Editing a nanobody against a phage gp6-like head-tail connector protein

The target was the phage gp6-like head-tail connector protein from Intestinimonas butyriciproducens.

Target sequence: MDADKLARLKAYMHAEDEEDGLLCSLYEAAVTYLSGAGISDTPARASLYELAAFGLTLGYYDEMRRTDQDNPRVEENPALRRIINQLKLGEPGVL

Starting nanobody, numbered sequentially along the chain: QVKLQQSGGGLVQPGGSLRLSCAASESISGENLWGWYRQAPGNQRELVATIYSSGSTNYADSVKGRFTISRDNAKNTVYLQMNNLEPGDTAVYYCNLLDLAAAPRLSKYWGQGTQVTVSS

In silico complex, binder last:
Amino acid sequence: MDADKLARLKAYMHAEDEEDGLLCSLYEAAVTYLSGAGISDTPARASLYELAAFGLTLGYYDEMRRTDQDNPRVEENPALRRIINQLKLGEPGVL
Amino acid sequence: QVKLQQSGGGLVQPGGSLRLSCAASESISGENLWGWYRQAPGNQRELVATIYSSGSTNYADSVKGRFTISRDNAKNTVYLQMNNLEPGDTAVYYCNLLDLAAAPRLSKYWGQGTQVTVSS
């Protein structure tokens, strides 16, 4: 993860500087998910792809910091779901 | 259902060491993140250390150089080695596991907590 992207992620999340290593790890998890879902990072979609990756990273970060329940919360962010669905519909290949 | 079982806490003098363990009841393959948290009375629970499935680690500034997080995937266990303990480290310590394999759905598991007391 390059320094410019990390800076944009931290601005997106309002994250503290001491958490750079954690944020990089969570971003790797987000990119791994998108790859496993068949979503490609291409120049034509770079901004939308970044919004999806950053949104996933924030969701992981927020869930990691939740400390007050014994039930896992698996609620999706509706805006993030829409972005991911748009990326999936734009993938080359089958009809 | 994955369950996390903690062990290794106790009472120790300042400057002493403890090793905390947290074992998962089943194997977790794929992307995951182990964490150690602590909560002293009257305070919010705070993150102490994390280890990602790649092996990448992160530490709170207050414990850098004194605490080491590690994992043993064969035993489904995360450890926290705590050296040069100080009275300010007194807290209930919790392990946590985020299973990220089914993102954006994720599963979060907590250990039961273990008391660490550093007393002169």

All structures and binding outcomes here were predicted by computer, not measured.

The first mutant changed the binder's glutamate 31 to asparagine in CDR1, where the glutamate had rested against the target's Thr32. Predicted affinity rose, and this became the best design so far. Asn31 kept that contact, reached the target's Ala29 and hydrogen-bonded to its backbone. A shorter, neutral amide probably suited this helix because it could donate a hydrogen bond, which glutamate's side chain could not.

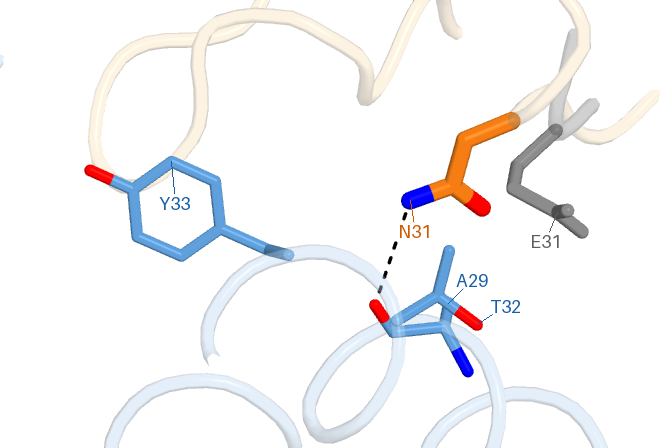
Glutamate 31 to asparagine near the target's Ala29, Thr32 and Tyr33, with the old side chain gray, the new one orange and target residues blue. Throughout, dashed lines are the polar contacts of just the one model drawn; only those that persist from model to model count as bonds in the text.

Next came two CDR3 edits, leucine 100 to serine and arginine 105 to valine. The leucine had touched the target's Tyr60, and the arginine its Val74. Predicted affinity was far lower, and both edits were dropped. The model could not place this binder reliably. Losing a greasy side chain beside Tyr60 was a plausible cause, though the edits were not separated.

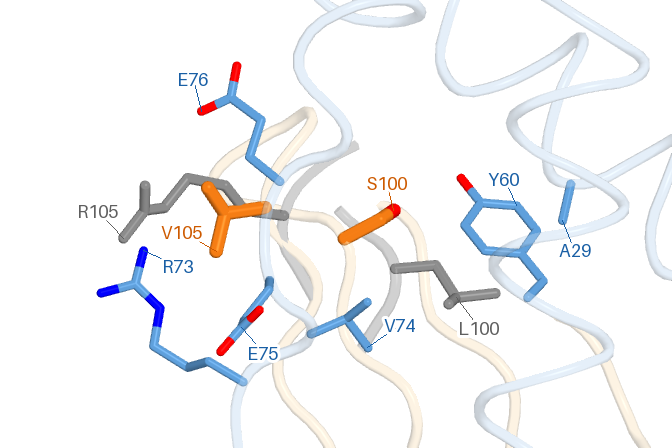
Leucine 100 to serine and arginine 105 to valine, with the target's Ala29, Tyr60 and Val74.

Another mutant combined asparagine 31 to leucine, leucine 33 to alanine and leucine 106 to isoleucine. On the target, Asn31 had met Ala29 and Thr32, Leu33 had met Met64, and Leu106 had met Tyr60 and Glu63. The set was discarded, with much lower predicted affinity. No dependable binding arrangement emerged. Removing the amide's hydrogen bond and shrinking the side chain beside Met64 could each have contributed.

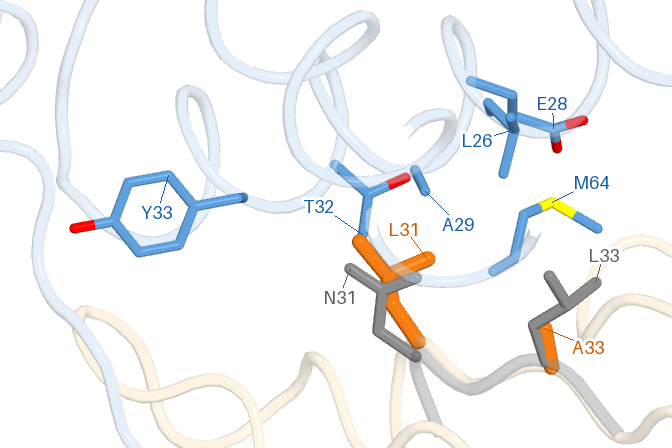
Asparagine 31 to leucine and leucine 33 to alanine, overlaid on the earlier pose near the target's Ala29, Thr32 and Met64.

In CDR3, leucine 98 to phenylalanine was paired with leucine 100 to methionine. These leucines had lain against the target's Met64 and Tyr60, respectively. The pair gave higher predicted affinity and was carried forward. Phe98 spanned the target's Tyr60, Glu63 and Met64, while Met100 bridged Tyr60 and Ala29. A broad ring and a long, flexible chain probably covered this largely nonpolar helical surface more fully, though their separate shares were unknown.

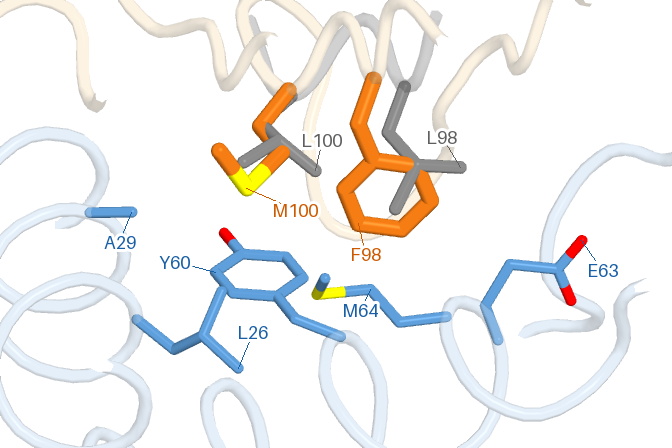
Leucine 98 to phenylalanine and leucine 100 to methionine, with the target's Ala29, Tyr60, Glu63 and Met64.

Alanine 103 to glycine followed, also in CDR3. The alanine had sat against the target's Tyr33 and Tyr60, hydrogen-bonding to Tyr33 through its own backbone. Predicted affinity was higher, making this the best design so far. The glycine's backbone bonded to Tyr60 instead, and the binder's neighboring Pro104 gained contact with the target's Leu56. Removing the methyl group may have let the loop settle more closely among the aromatic rings.

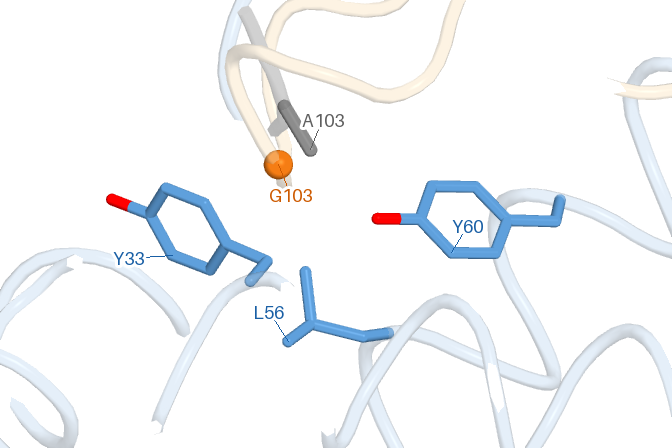
Alanine 103 to glycine beside the target's Tyr33, Leu56 and Tyr60.

The next mutant carried proline 104 to phenylalanine, arginine 105 to asparagine and tyrosine 109 to arginine, all in CDR3. Pro104 had touched the target's Tyr33, Leu56 and Ile84. Arg105 had touched its Glu76 and lain near the similarly charged Arg73, while Tyr109 had no lasting contact. Predicted affinity hardly moved, and the edits were not kept. Phe104 added the target's Glu76, Leu80 and Arg81 but left Tyr33, Asn105 only grazed Val74, and Arg109 had no stable partner. Gains and losses may have cancelled.

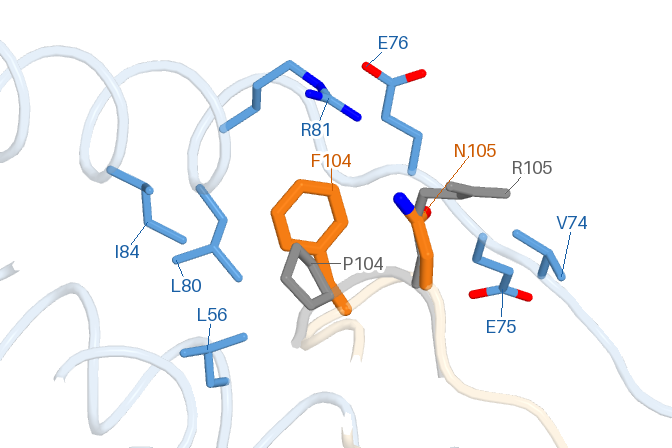
Proline 104 to phenylalanine and arginine 105 to asparagine, with the target's Leu56, Glu76, Leu80 and Ile84.

Leucine 33 to aspartate was then tried with glycine 103 to phenylalanine. The leucine had contacted the target's Met64, and the glycine's backbone had bonded to its Tyr60. Predicted affinity fell sharply, and neither edit was retained. The complex could not be modelled with confidence. Either a charge against methionine or a bulky ring where glycine had outperformed alanine could have been responsible.

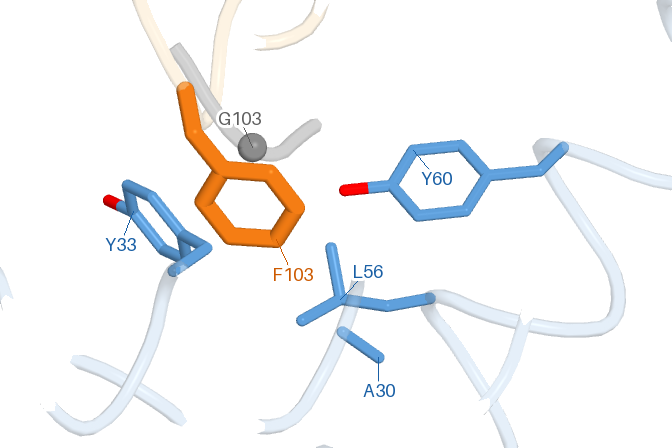
Glycine 103 to phenylalanine, overlaid on the earlier pose near the target's Tyr33, Leu56 and Tyr60.

Another CDR3 pair was alanine 101 to leucine and arginine 105 to histidine. The alanine had only brushed the target's Tyr33, and the arginine had lain against its Glu76, near Arg73. This mutant had lower predicted affinity and was set aside. Leu101 still only brushed Tyr33, and His105 still touched Glu76, so the contacts offered no clear explanation.

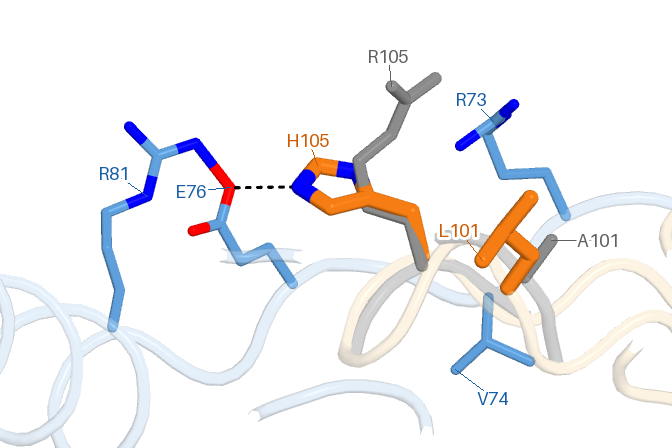
Alanine 101 to leucine and arginine 105 to histidine, with the target's Arg73, Val74 and Glu76.

Leucine 106 to valine was tested alone, at a CDR3 position that had reached the target's Tyr60, Glu63 and Val74. Predicted affinity was essentially unchanged, so the best design so far stood. Val106 retained only Tyr60, but the binder's Phe98 regained contact with that ring and its Lys108 settled against Glu63. These neighbors may have compensated for the shorter side chain.

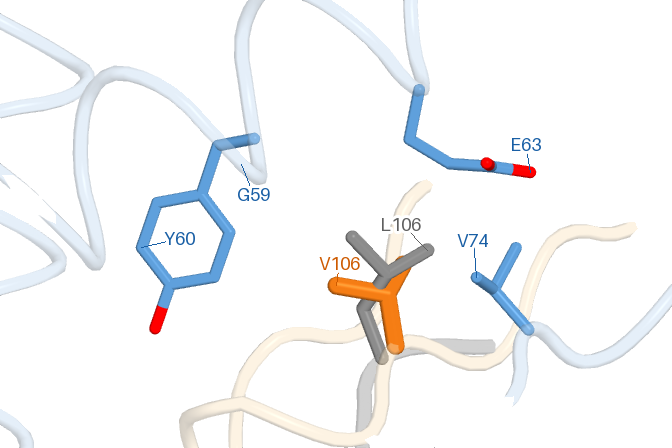
Leucine 106 to valine near the target's Tyr60, Glu63 and Val74.

Phenylalanine 98 to aspartate replaced the ring that had lain over the target's Glu63 and Met64. The result was a large drop in predicted affinity, and phenylalanine stayed. Asp98 scarcely reached Met64, and the salt bridge from the binder's Lys108 to Glu63 disappeared, along with CDR3 contacts to the target's Val74 and Ile84. The edit probably cost twice, removing nonpolar surface and bringing a negative charge near Glu63.

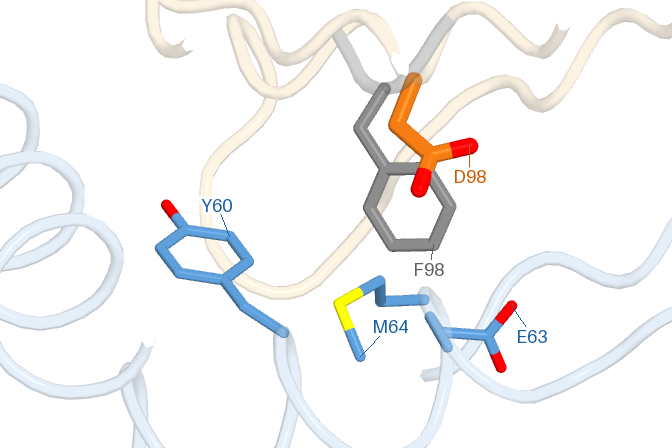
Phenylalanine 98 to aspartate beside the target's Tyr60, Glu63 and Met64.

Lysine 108 to glutamine altered a CDR3 residue that had formed a salt bridge with the target's Glu63 and hydrogen bonds to the backbone of Glu63, Arg66 and Pro72. Predicted affinity was lower, and the edit was not adopted. Gln108 only skimmed those residues, and the binder's framework lost side-chain packing against the target's Met64 and Thr67. The lysine's charge and reach seemed to help secure this edge of the interface in this design.

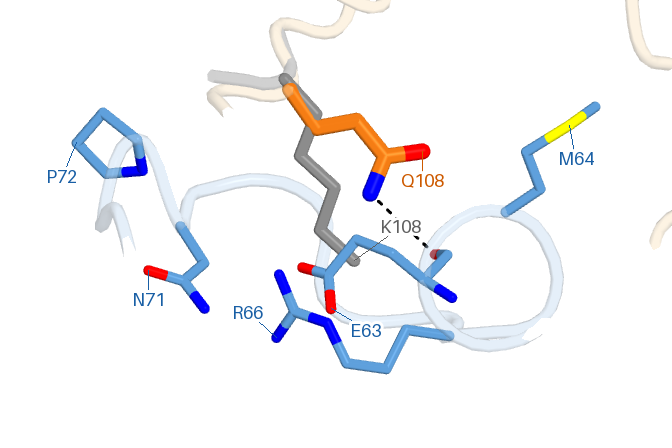
Lysine 108 to glutamine near the target's Glu63, Arg66 and Pro72.

The following mutant joined serine 56 to isoleucine in CDR2 with alanine 101 to serine and leucine 106 to valine. The old serine and alanine had made only glancing contact with the target's Ser25 and Tyr33, respectively, while the leucine had touched its Tyr60, Glu63 and Val74. With higher predicted affinity, this became the best design so far. Ile56 lay against the target's Gly21 and Glu28, Ser101 remained marginal, and Val106 kept Tyr60. The binder's Ser54 also gained a hydrogen bond to Glu28, and its Met100 reached Leu26. Since the valine had been neutral alone, a closer CDR2 fit was a plausible explanation, though no mutant isolated it.

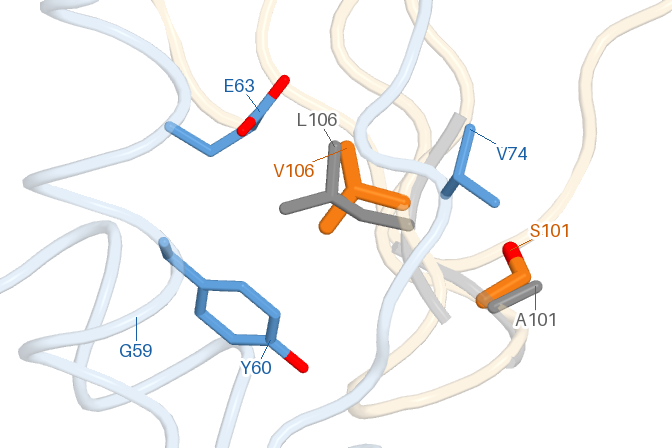
Leucine 106 to valine and alanine 101 to serine, with the target's Tyr60, Glu63 and Val74.

Glycine 30 to aspartate in CDR1 was then combined with lysine 108 to glutamine. The glycine had no persistent target contact, and the lysine had held its salt bridge and hydrogen bond to the target's Glu63. Predicted affinity stayed about level, and the edits were left behind. Asp30 found no partner, Gln108 hardly met Glu63, and the binder's Tyr37 and Arg45 lost the target's Thr67. The contacts did not explain why the earlier penalty for glutamine was absent.

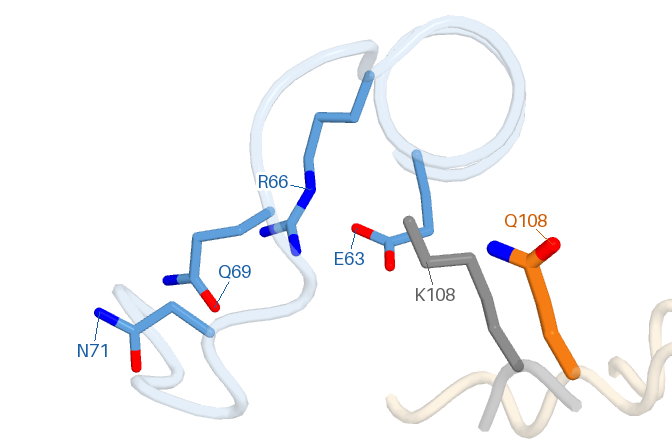
Lysine 108 to glutamine with the target's Glu63, Arg66, Gln69 and Asn71.

Asparagine 31 to aspartate came with threonine 50 to glutamine in CDR2 and phenylalanine 98 to isoleucine. On the target, Asn31 had bonded to Ala29 and touched Thr32, Thr50 had grazed Leu22 and Met64, and Phe98 had covered Tyr60, Glu63 and Met64. Predicted affinity was far lower, and all three edits were dropped. Asp31 touched Ala29 without the hydrogen bond, Gln50 stayed peripheral, and Ile98 kept only Met64. The binder's Tyr52 also slipped off Glu28 and Ala29. Losing both a hydrogen-bond donor and a ring probably loosened the fit along both helices.

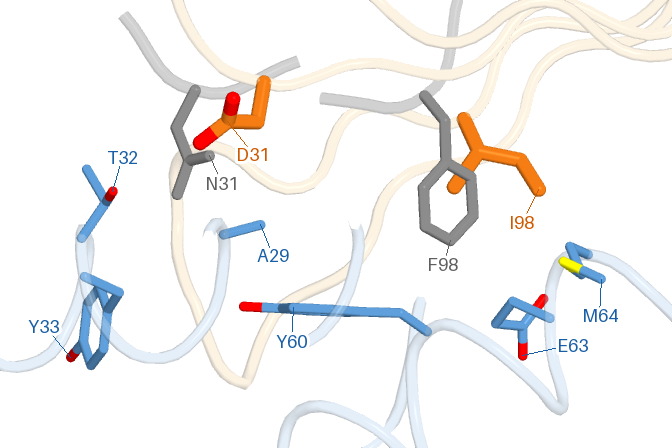
Phenylalanine 98 to isoleucine and asparagine 31 to aspartate, with the target's Ala29, Thr32, Tyr60 and Met64.

Glycine 30 to aspartate and lysine 108 to glutamine returned alongside serine 107 to glutamate in CDR3. Of the old residues, only the lysine had steadily engaged the target, at Glu63. There was little difference in predicted affinity, and the best design so far remained. Neither new acid made a lasting contact, and Gln108 again only skimmed Glu63. The salt bridge appeared dispensable in this setting.

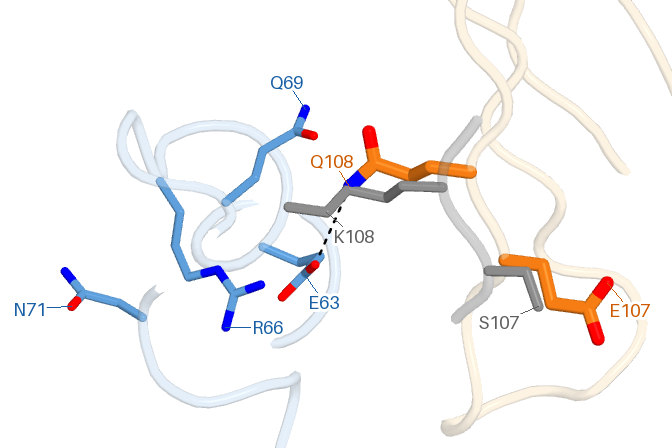
Lysine 108 to glutamine and serine 107 to glutamate near the target's Glu63 and Arg66.

Serine 54 to aspartate and isoleucine 56 to methionine, both in CDR2, were tried with phenylalanine 98 to tyrosine. Ser54 had hydrogen-bonded to the target's Glu28, Ile56 had touched its Gly21 and Glu28, and Phe98 had covered its Tyr60, Glu63 and Met64. Predicted affinity came out lower, and the set was not kept. Asp54 lost the hydrogen bond, and Met56 shifted to the target's Cys24. Tyr98 preserved the ring's contacts and added a bond to Tyr60's backbone. An acid facing Glu28 was a likely liability, but its effect was not isolated.

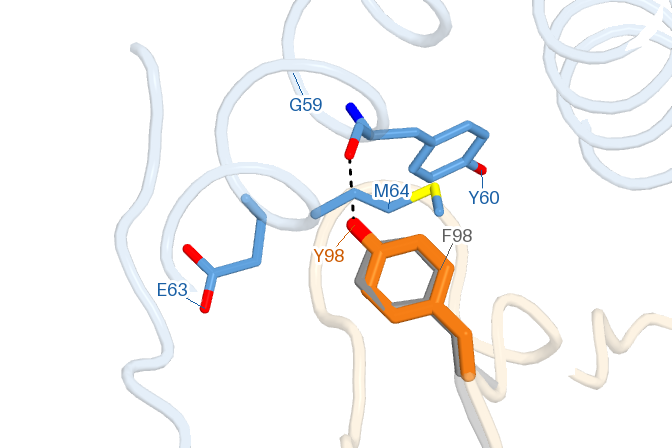
Phenylalanine 98 to tyrosine beside the target's Tyr60, Glu63 and Met64.

The best design overall carried Asn31, Ile56, Phe98, Met100, Ser101, Gly103 and Val106. Its predicted affinity was far higher than the starting nanobody's, and its interface was modelled with confidence.

Final sequence: QVKLQQSGGGLVQPGGSLRLSCAASESISGNNLWGWYRQAPGNQRELVATIYSSGITNYADSVKGRFTISRDNAKNTVYLQMNNLEPGDTAVYYCNLFDMSAGPRVSKYWGQGTQVTVSS

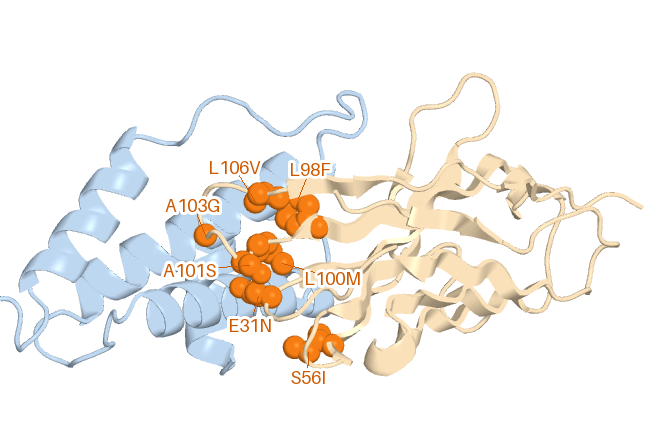
The whole final complex, with the target pale blue, the binder pale orange and side chains that differ from the start as orange spheres.

The predictions favored nonpolar coverage of the target's Tyr60 and Met64, with an aromatic ring at binder position 98, methionine at 100, leucine at 33, and valine or leucine at 106. They favored glycine at 103, whose backbone bonded to Tyr60. Along the target's helix from Gly21 to Thr32, the preferred designs had a neutral hydrogen-bond donor at 31, tyrosine at 52, serine at 54 and isoleucine at 56. The binder's framework Tyr37 and Arg45 met the target's Thr67, and its Lys108 paired with Glu63, although that pairing mattered in only one setting.

The clearest thing to avoid was an acid at binder position 98. Acids at 31, 33 or 54, small side chains at 33 or 100, and bulk at 103 also accompanied lower predicted affinity, but only in combined edits, so those cautions were less certain.